Researcher: The target is an ACB domain-containing protein from Ecdysozoa: MGSAVEEAFEKSAADVRNLKSRPTDSELLEVYGLYKQATVGDNNEDAPRFLEFKAKSKWSAWKSYEGISKEEAMQKYTEKVQELVKKYGLT

The starting antibody Fv, numbered sequentially along each chain, is: VH: EVQLVESGGGLVKPGGSLRLSCAASGFTFSDDEMHWVRQAPGKGLEWVSSISTNGGSIYYADSVKGRFTISRDNSGNSLFLQMNSLRVEDTAVYYCARSSPDETSPHKYDMLNNWGQGTLVTVSS VL: QSVLTQTPSASGTPGQRVTISCSGSRSNIGFHDVYWFQQFPGAAPQLLIYRNNSRPSGVPARFSGSKSDTSASLAISGLRSEDEAHYYCAALDIIRKALVFGGGTKVTVL

Predicted structure:
């Protein structure tokens, strides 16, 4: 049985796919980083090269949450998605 | 010993062209991303262009797009910057720099960890 | 106009601590590591701090870096006359698809 935090996280993951408008690249990177921290934990992957901008940016966004527990990352993810829902609306 | 030696700078009139070279030694050149960074007299650092290890990805600052072309010759351990349609505001020292593997870190790569001593480009009528 | 904002100068007497700030945005410092470069008069820049807070071999421990949110800081503890130089912060920027620099901070030792 999932916790309330886990259930809110899963609902938020569904909601972010149903936003009426596409968030900015920066907003998407933050959502991505928190999602990876919440589902995988700390980023232990080798860094991409600097000129692989998209891959490096995603790797860096995830790495920036190093040390935050999965549960704490789920809470932060849910809060961020709720902000995006208020900003962009749900379909 | 890592060395990066720039050459090809000089005095040129607006609208002119110059080709800068950077000779690399003391490392495996083909493993590194390479960069040009410039510094106008009395001013700060400005990124100009970068090129991936095999030349498959190339990026330019907006101020030089369409006028400058970065290239590399991995067999000759050389980096180049072809500068066309030069303007007075392109006057600067041009540095060659590398981003290399970090042998001691799980991150594996570092940004701009070695620089050449630069070559001066003066654009003046 | 530099993309990253640094104060233009800082000063101290020998033995003091000097702190240099670097302010950016989410697209650069917010998601990416910060690098610091030291430049002596008439010389090329040299890497001083990599990945926010790590020192290359040969850089004294009195140099330290930190990052919080969209800002970064370089501290020089035990300031020495040989620390008089310009200091630049840099990071990747995903929106600009570029390396971006601060405008530089001149550190003067009084």
């Amino acid at each position: 049985m999932g916790s309330a935090v886990e259930e809110a996280f899963e609902k938020s993951a569904a909601d972010v796919r149903n936003l009426k408008s596409r968030p900015t690249d920066s907003e998407l990177l933050e959502v991505y980083g928190l999602y990876k921290q919440a589902t995988v934990g700390d980023n232990n992957e080798d860094a991409p090269r600097f000129l692989e901008f998209k891959a490096k940016s995603k790797w860096s966004a995830w790495k920036s949450y190093e040390g935050i527990s999965k549960e704490e990352a789920m809470q932060k993810y849910t809060e961020k998605v709720q902000e995006l829902v208020k900003k962009y609306g749900l379909t | 010993e890592v060395q990066l030696v720039e050459s090809g700078g000089g005095l040129v009139k607006p609208g002119g062209s110059l080709r800068l070279s950077c000779a690399a030694s003391g490392f495996t050149f083909s493993d590194d991303e390479m960069h040009w960074v410039r510094q106008a007299p009395g001013k700060g650092l400005e990124w100009v262009s970068s090129i991936s290890t095999n030349g498959g990805s190339i990026y330019y600052a907006d101020s030089v797009k369409g006028r400058f072309t970065i290239s590399r010759d991995n067999s000759g351990n050389s980096l180049f910057l072809q500068m066309n349609s030069l303007r007075v505001e392109d006057t600067a020292v041009y540095y060659c720099a590398r981003s290399s593997p970090d042998e001691t870190s799980p991150h594996k790569y570092d940004m701009l960890n070695n620089w050449g001593q630069g070559t001066l480009v003066t654009v003046s009528s | 106009q530099s993309v990253l904002t640094q104060t233009p100068s800082a000063s101290g007497t020998p033995g003091q601590r000097v702190t240099i700030s670097c302010s950016g945005s989410r697209s650069n410092i917010g998601f990416h590591d910060v690098y610091w470069f030291q430049q002596f008069p008439g010389a090329a820049p040299q890497l001083l701090i990599y990945r926010n807070n790590s020192r290359p071999s040969g850089v004294p421990a009195r140099f330290s870096g930190s990052k919080s949110d969209t800002s970064a800081s370089l501290a020089i503890s035990g300031l020495r006359s040989e620390d008089e130089a310009h200091y630049y912060c840099a990071a990747l920027d995903i929106i600009r698809k570029a390396l971006v620099f601060g405008g530089g901070t001149k550190v003067t030792v009084l």

Modeller: Every structure and every verdict on binding here comes from a computed prediction, not a measurement.

Researcher: What does heavy S52I do in CDR-H2?

Modeller: It is predicted to bind far worse. Heavy Ser52 only grazes target Leu51, and the isoleucine variant has no reliable pose. A larger, branched side chain may not fit there. The starting design remains the baseline.

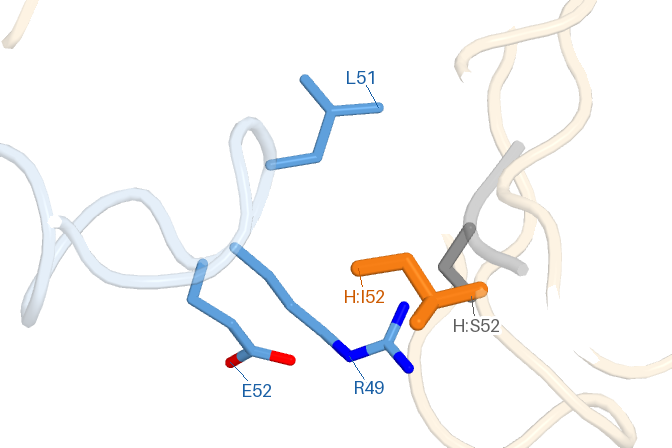
Heavy S52I beside target Arg49, Leu51 and Glu52, with the old side chain gray, the new one orange and the target's residues blue. Each close-up shows one of several predicted models, with close polar atoms joined by dashes; a bond that most other predictions lack is treated as absent in the text.

Researcher: How about heavy Y109I with light F31Y?

Modeller: That pair is predicted to bind worse and is dropped. Heavy Tyr109 in CDR-H3 has no consistent contact, while light Phe31 in CDR-L1 rests against target Ser26, Leu29, Glu30 and Ala61. An added hydroxyl might disturb that helical patch, but the variant's placement is uncertain, and either mutation could be responsible.

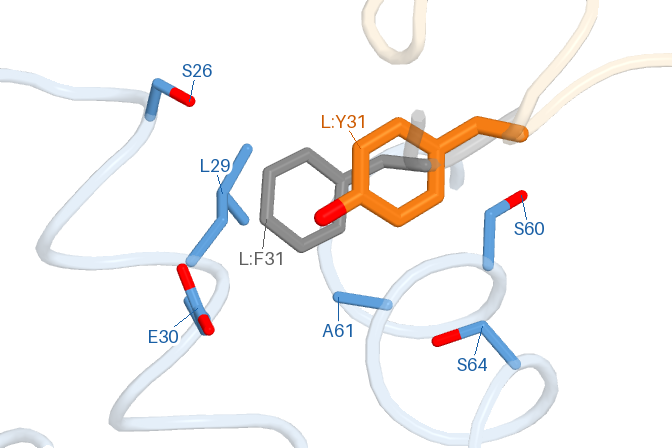
Light F31Y with target Ser26, Leu29, Glu30 and Ala61.

Researcher: And heavy I51V with light D93N?

Modeller: Predicted binding is worse, so the baseline stands. Heavy Ile51 in CDR-H2 just brushes target Leu51, as light Asp93 in CDR-L3 does target Phe53. Such faint contacts don't explain the loss, and the variant gives no dependable pose.

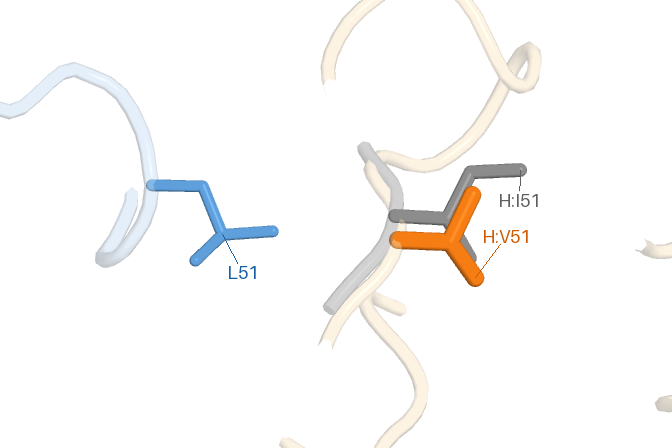
Heavy I51V next to target Leu51.

Researcher: What happens with heavy E33Y, H107R and M111L together?

Modeller: The variant is predicted to bind far worse and is discarded. Heavy Glu33 in CDR-H1 lies along the target's Arg49–Leu51 loop, hydrogen bonding to the backbone of Phe50 and Leu51. In CDR-H3, heavy His107 meets target Trp59 and Lys63, and heavy Met111 meets target Phe50. With three contact residues changed and no clear pose, the cause can't be singled out.

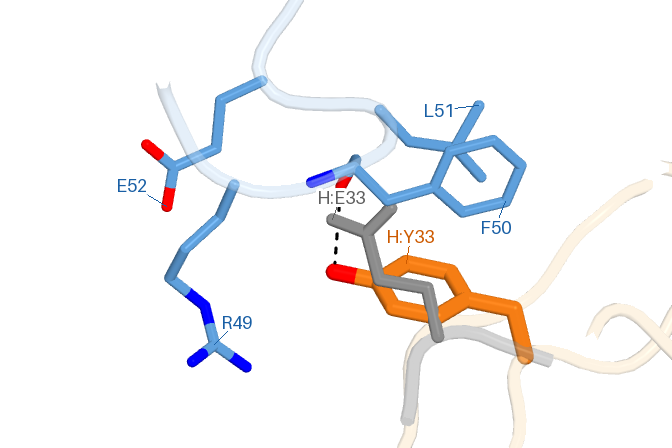
Heavy E33Y beside target Arg49, Phe50, Leu51 and Glu52.

Researcher: What about heavy S50Y and H107Y, plus light F31H?

Modeller: These are predicted to bind far worse, and none is kept. Heavy Ser50 in CDR-H2 sits against target Leu51, where tyrosine may be too bulky. The other mutations alter rings facing target Trp59 and Leu29, however, and the variant can't be placed reliably enough to separate their effects.

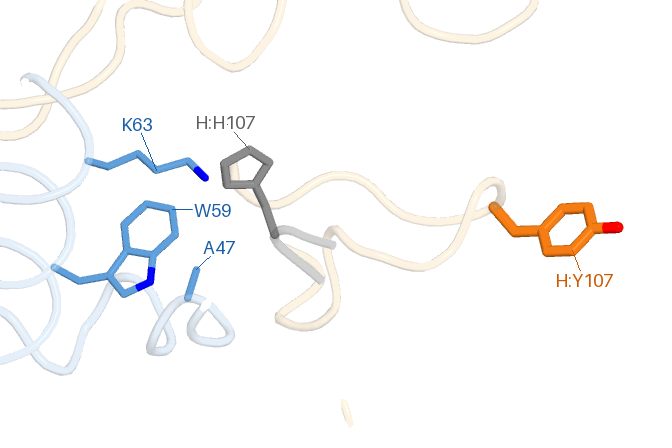
Heavy H107Y, laid onto the earlier design's pose, with target Ala47, Trp59 and Lys63.

Researcher: And heavy E33Y alone?

Modeller: By itself it is predicted to bind worse, so glutamate stays. No convincing pose emerges, plausibly because tyrosine can't reproduce a carboxylate's hydrogen bonds to the backbone of target Phe50 and Leu51. The triple containing it fares worse still, suggesting a further cost from at least one companion mutation in that setting.

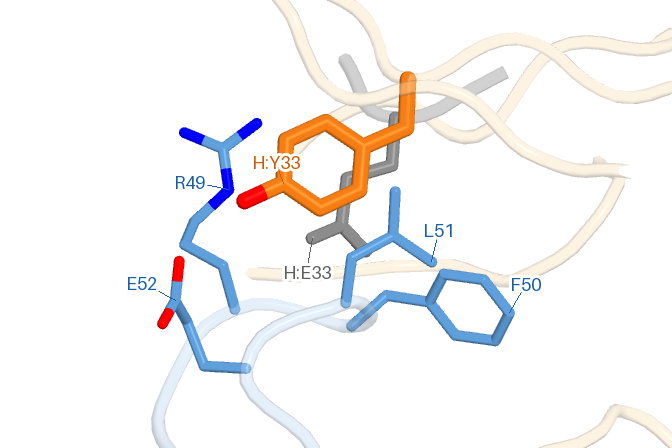
Heavy E33Y at the target loop from Arg49 to Glu52.

Researcher: What does light H32L do in CDR-L1?

Modeller: This variant is predicted to bind better and becomes the baseline. Histidine touches and hydrogen bonds to target Ser57. Leucine gives up that bond but lies against both Lys56 and Ser57, perhaps suiting the lysine's hydrocarbon stem. Elsewhere, heavy His35 gains contact with target Leu51 and heavy Asp110 with target Arg49. Heavy Tyr59 loses its bond to the target's Leu51 backbone, and light Ile94 leaves target Leu29.

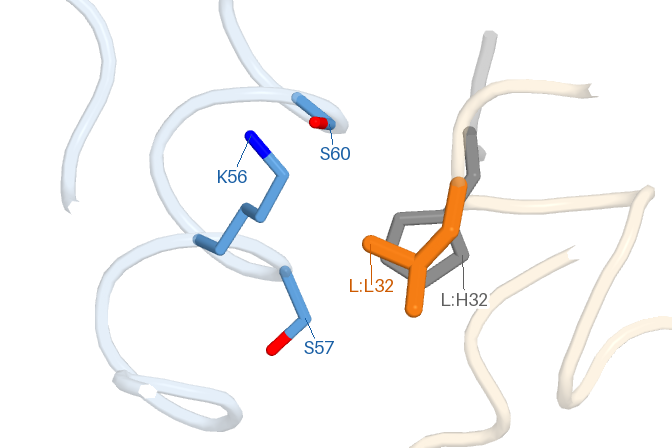
Light H32L with target Lys56, Ser57 and Ser60.

Researcher: From there, what about heavy D31K and P101T with light L32E?

Modeller: The combination is predicted to bind better, and all three carry forward. Light Glu32 trades leucine's packing for a salt bridge to target Lys56 and a hydrogen bond to target Ser60. In CDR-H3, heavy Thr101 keeps proline's contact with target Arg49 and adds a hydrogen bond. In CDR-H1, heavy Lys31 only skims that arginine, where aspartate makes a backbone hydrogen bond. Heavy Tyr59 also regains its bond. The new polar pairings probably help, though no mutation is isolated.

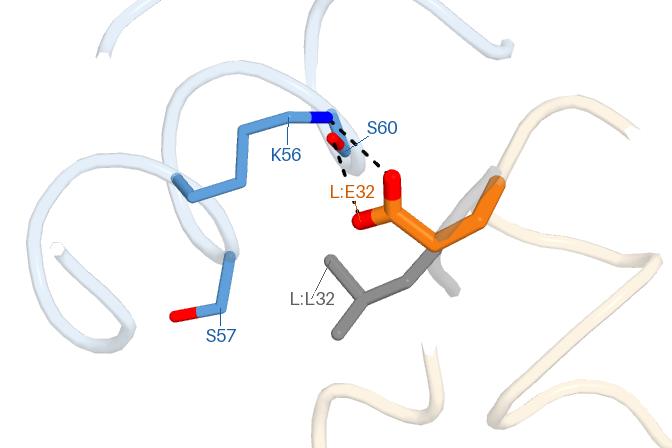
Light L32E facing target Lys56, Ser57 and Ser60.

Researcher: How does heavy M111E fare?

Modeller: It is predicted to bind far worse, so methionine stays. Both side chains touch target Phe50, but a carboxylate is costly to strip of water and probably makes a poor partner for the ring. Heavy Ser99 also loses contact with that ring. Gains elsewhere, including a salt bridge from heavy Lys108 to target Asp46, don't compensate.

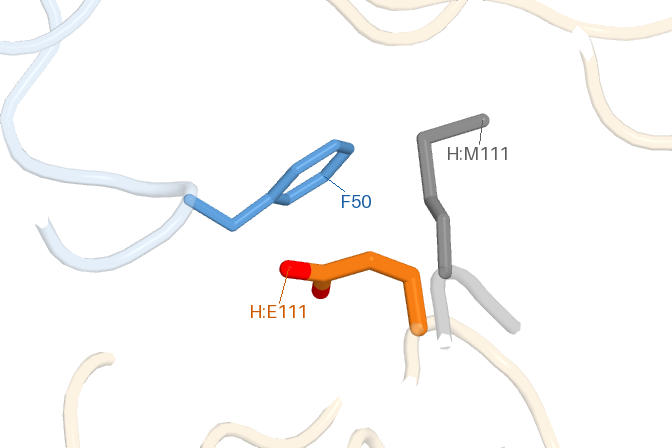
Heavy M111E beside target Phe50.

Researcher: And heavy H107R with heavy D110E?

Modeller: Together they are predicted to bind better, giving a new baseline. Heavy His107 has no lasting contact by this stage, whereas arginine reaches target Trp59, albeit near the like charge of target Lys63. Heavy residue 110 hardly meets target Phe50 as either acid. Arginine often lies well against aromatic rings, which could explain the gain, but the two mutations aren't separated.

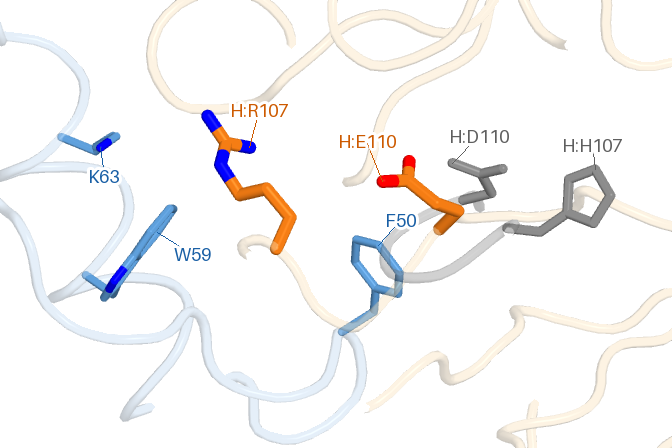
Heavy H107R and D110E, with the old binder laid onto the new pose, near target Phe50, Trp59 and Lys63.

Researcher: What comes of heavy Y109V with light F31L?

Modeller: Modelled binding is worse, and neither is kept. In this baseline, heavy Tyr109 spans target Ala47, Pro48, Arg49 and Phe50, while valine reaches only Phe50. Light Phe31 covers target Leu29 and Ala61, while leucine meets Ser60 instead. Light Arg26 also loses its links to target Glu30 and Tyr65. The smaller side chains seem unable to cover what the two rings do.

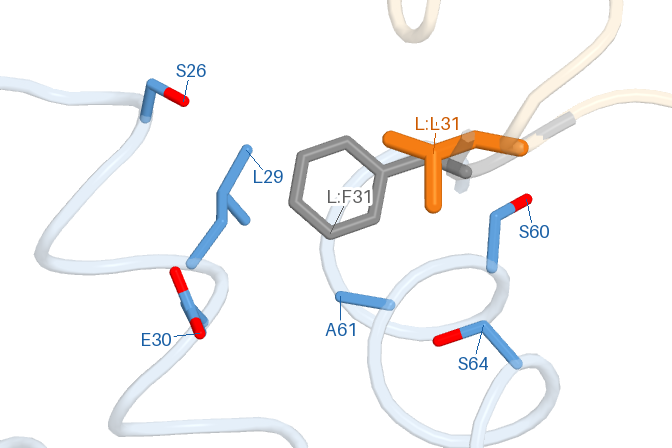
Light F31L with target Leu29, Glu30, Ser60 and Ala61.

Researcher: What about heavy E33N?

Modeller: The asparagine variant is predicted to bind far worse and is set aside. It still touches target Phe50 and Leu51 but loses glutamate's hydrogen bonds to their backbone. Target Arg49 also loses its contacts with heavy residues 31, 33, 53 and 101. A shorter, neutral side chain apparently can't anchor this loop.

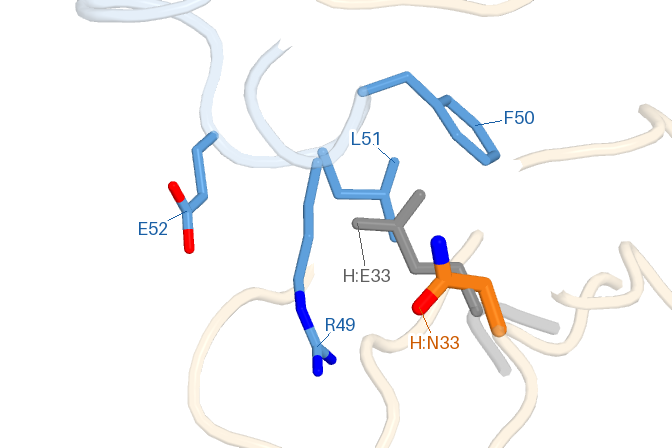
Heavy E33N alongside target Arg49, Phe50, Leu51 and Glu52.

Researcher: And heavy S50L, I51F and S52L?

Modeller: That variant is predicted to bind far worse, leaving the baseline unchanged. Heavy Ser50 contacts target Leu51, and the other two positions lightly brush it. Enlarging all three leaves no trustworthy pose. Crowding is a reasonable guess, and it would fit heavy S52I too.

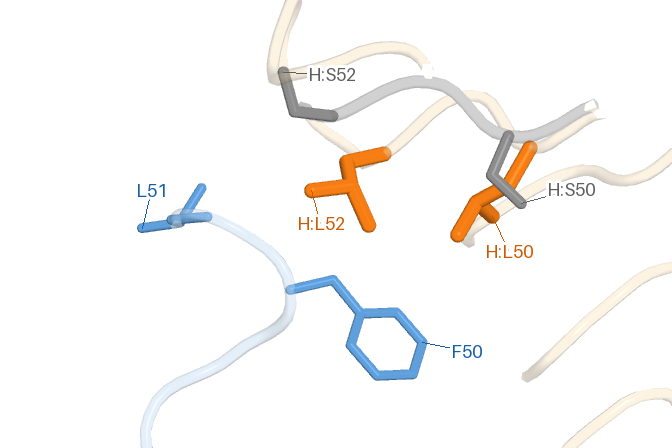
Heavy S52L and S50L near target Phe50 and Leu51.

Researcher: How about heavy K31Y with light R26Q and A98S?

Modeller: Predicted binding is about the same, so the baseline holds. Heavy Lys31 now makes a backbone hydrogen bond to target Arg49, and tyrosine preserves it. In CDR-L1, light Gln26 merely touches target Glu30, giving up arginine's salt bridge there and its hydrogen bond to target Tyr65. Light residue 98 grazes target Phe53 either way. The arginine's bonds look dispensable, unless the other mutations offset their loss.

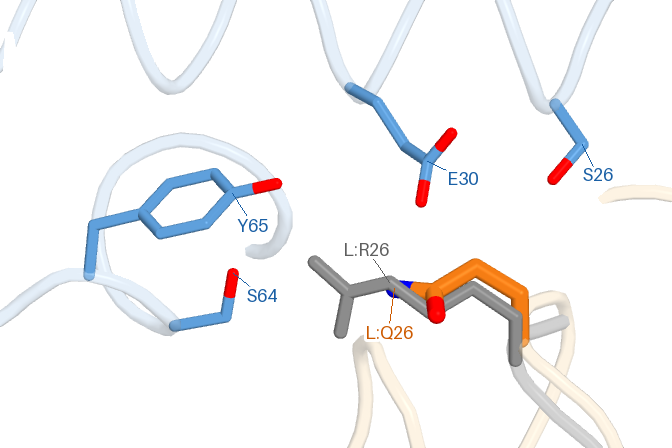
Light R26Q with target Ser26, Glu30, Ser64 and Tyr65.

Researcher: What do heavy E110D and M111E do with light I95V?

Modeller: They are predicted to bind far worse and are dropped. Heavy Asp110 loses a marginal contact with target Phe50, and heavy Glu111 again puts charge against that ring. In CDR-L3, light residue 95 shifts from target Asp25 to Ser26. Heavy Glu33 gains a salt bridge to target Arg49 but loses its bond to the Phe50 backbone. Heavy M111E is the likeliest cause, given its effect alone.

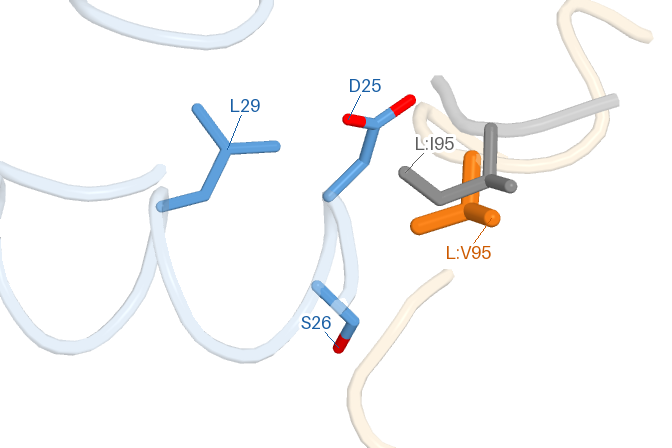
Light I95V near target Asp25, Ser26 and Leu29.

Researcher: And heavy E110K with light F31Q and K97R?

Modeller: Far worse binding is predicted, so none carries forward. These reverse a charge at the edge of target Phe50, remove the ring against target Leu29 and Ala61, and replace the CDR-L3 lysine resting on target Phe53. Without a credible pose, their separate effects are unknown.

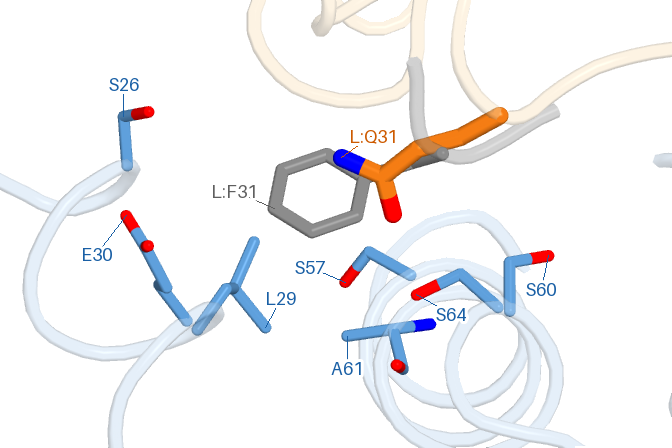
Light F31Q among target Ser26, Leu29, Glu30 and Ala61.

Researcher: What does heavy E33M give?

Modeller: It is predicted to bind far worse, and glutamate is retained. Methionine has similar length but no carboxylate to accept hydrogen bonds from the backbone of target Phe50 and Leu51. Its pose is unresolved, but alongside tyrosine and asparagine it suggests that both reach and chemistry matter.

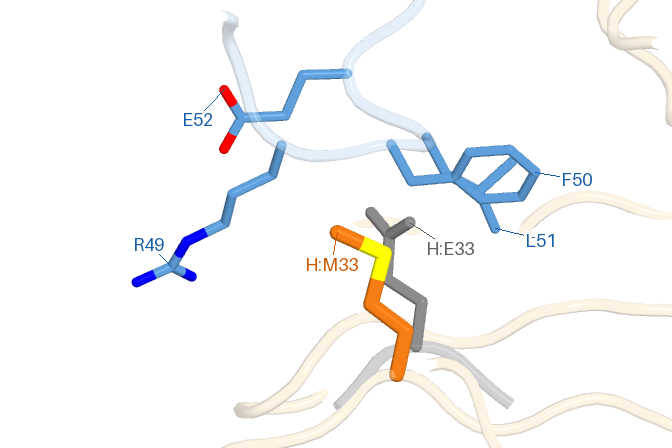
Heavy E33M with target Arg49, Phe50, Leu51 and Glu52.

Researcher: How about heavy S99F in CDR-H3?

Modeller: This one is predicted to bind far worse, so serine stays. Either residue touches target Phe50. With phenylalanine, heavy His35 gains contacts and heavy Thr101 switches its hydrogen bond from target Arg49 to the Phe50 backbone. Meanwhile heavy Thr53 leaves target Arg49, and heavy Tyr109 leaves target Phe50. The added ring may displace its neighbours.

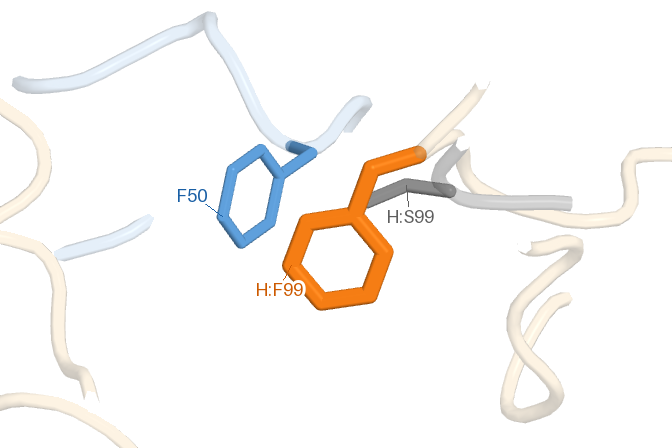
Heavy S99F beside target Phe50.

Researcher: Which design comes out best overall?

Modeller: The one carrying heavy D31K, P101T, H107R and D110E, plus light H32E by way of leucine. It is predicted to bind far better than the start, with a confidently modelled interface.

Its sequence is: VH: EVQLVESGGGLVKPGGSLRLSCAASGFTFSKDEMHWVRQAPGKGLEWVSSISTNGGSIYYADSVKGRFTISRDNSGNSLFLQMNSLRVEDTAVYYCARSSTDETSPRKYEMLNNWGQGTLVTVSS VL: QSVLTQTPSASGTPGQRVTISCSGSRSNIGFEDVYWFQQFPGAAPQLLIYRNNSRPSGVPARFSGSKSDTSASLAISGLRSEDEAHYYCAALDIIRKALVFGGGTKVTVL

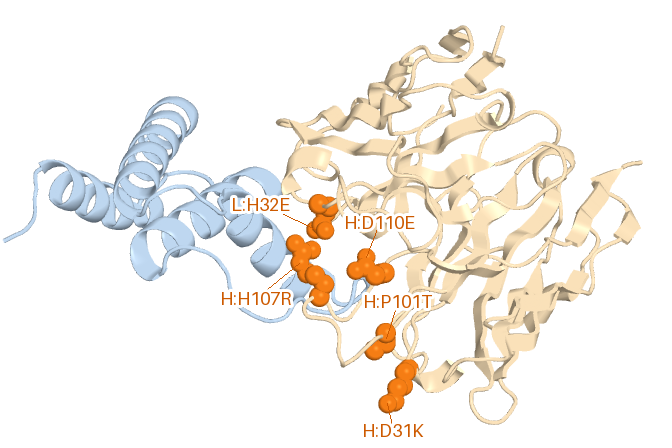
The whole final complex, with the target pale blue, the binder pale orange and side chains that differ from the start as orange spheres.

Researcher: What does this target want from a binder?

Modeller: The predictions favor a close fit around the target's Arg49–Leu51 loop. That means glutamate at heavy 33 for backbone hydrogen bonds, nonpolar methionine at heavy 111 against target Phe50, and small residues at heavy 52, 99 and probably 50.

With less certainty, since the mutations come in groups, they favor aromatic rings at heavy 109 and light 31, threonine at heavy 101 for target Arg49, arginine at heavy 107 for target Trp59, and glutamate at light 32 for target Lys56 and Ser60. Heavy 31 and light 26 appear more tolerant.

They argue against replacing heavy Glu33, putting an acid at heavy 111, or adding bulk where the binder's serines border target Phe50 and Leu51.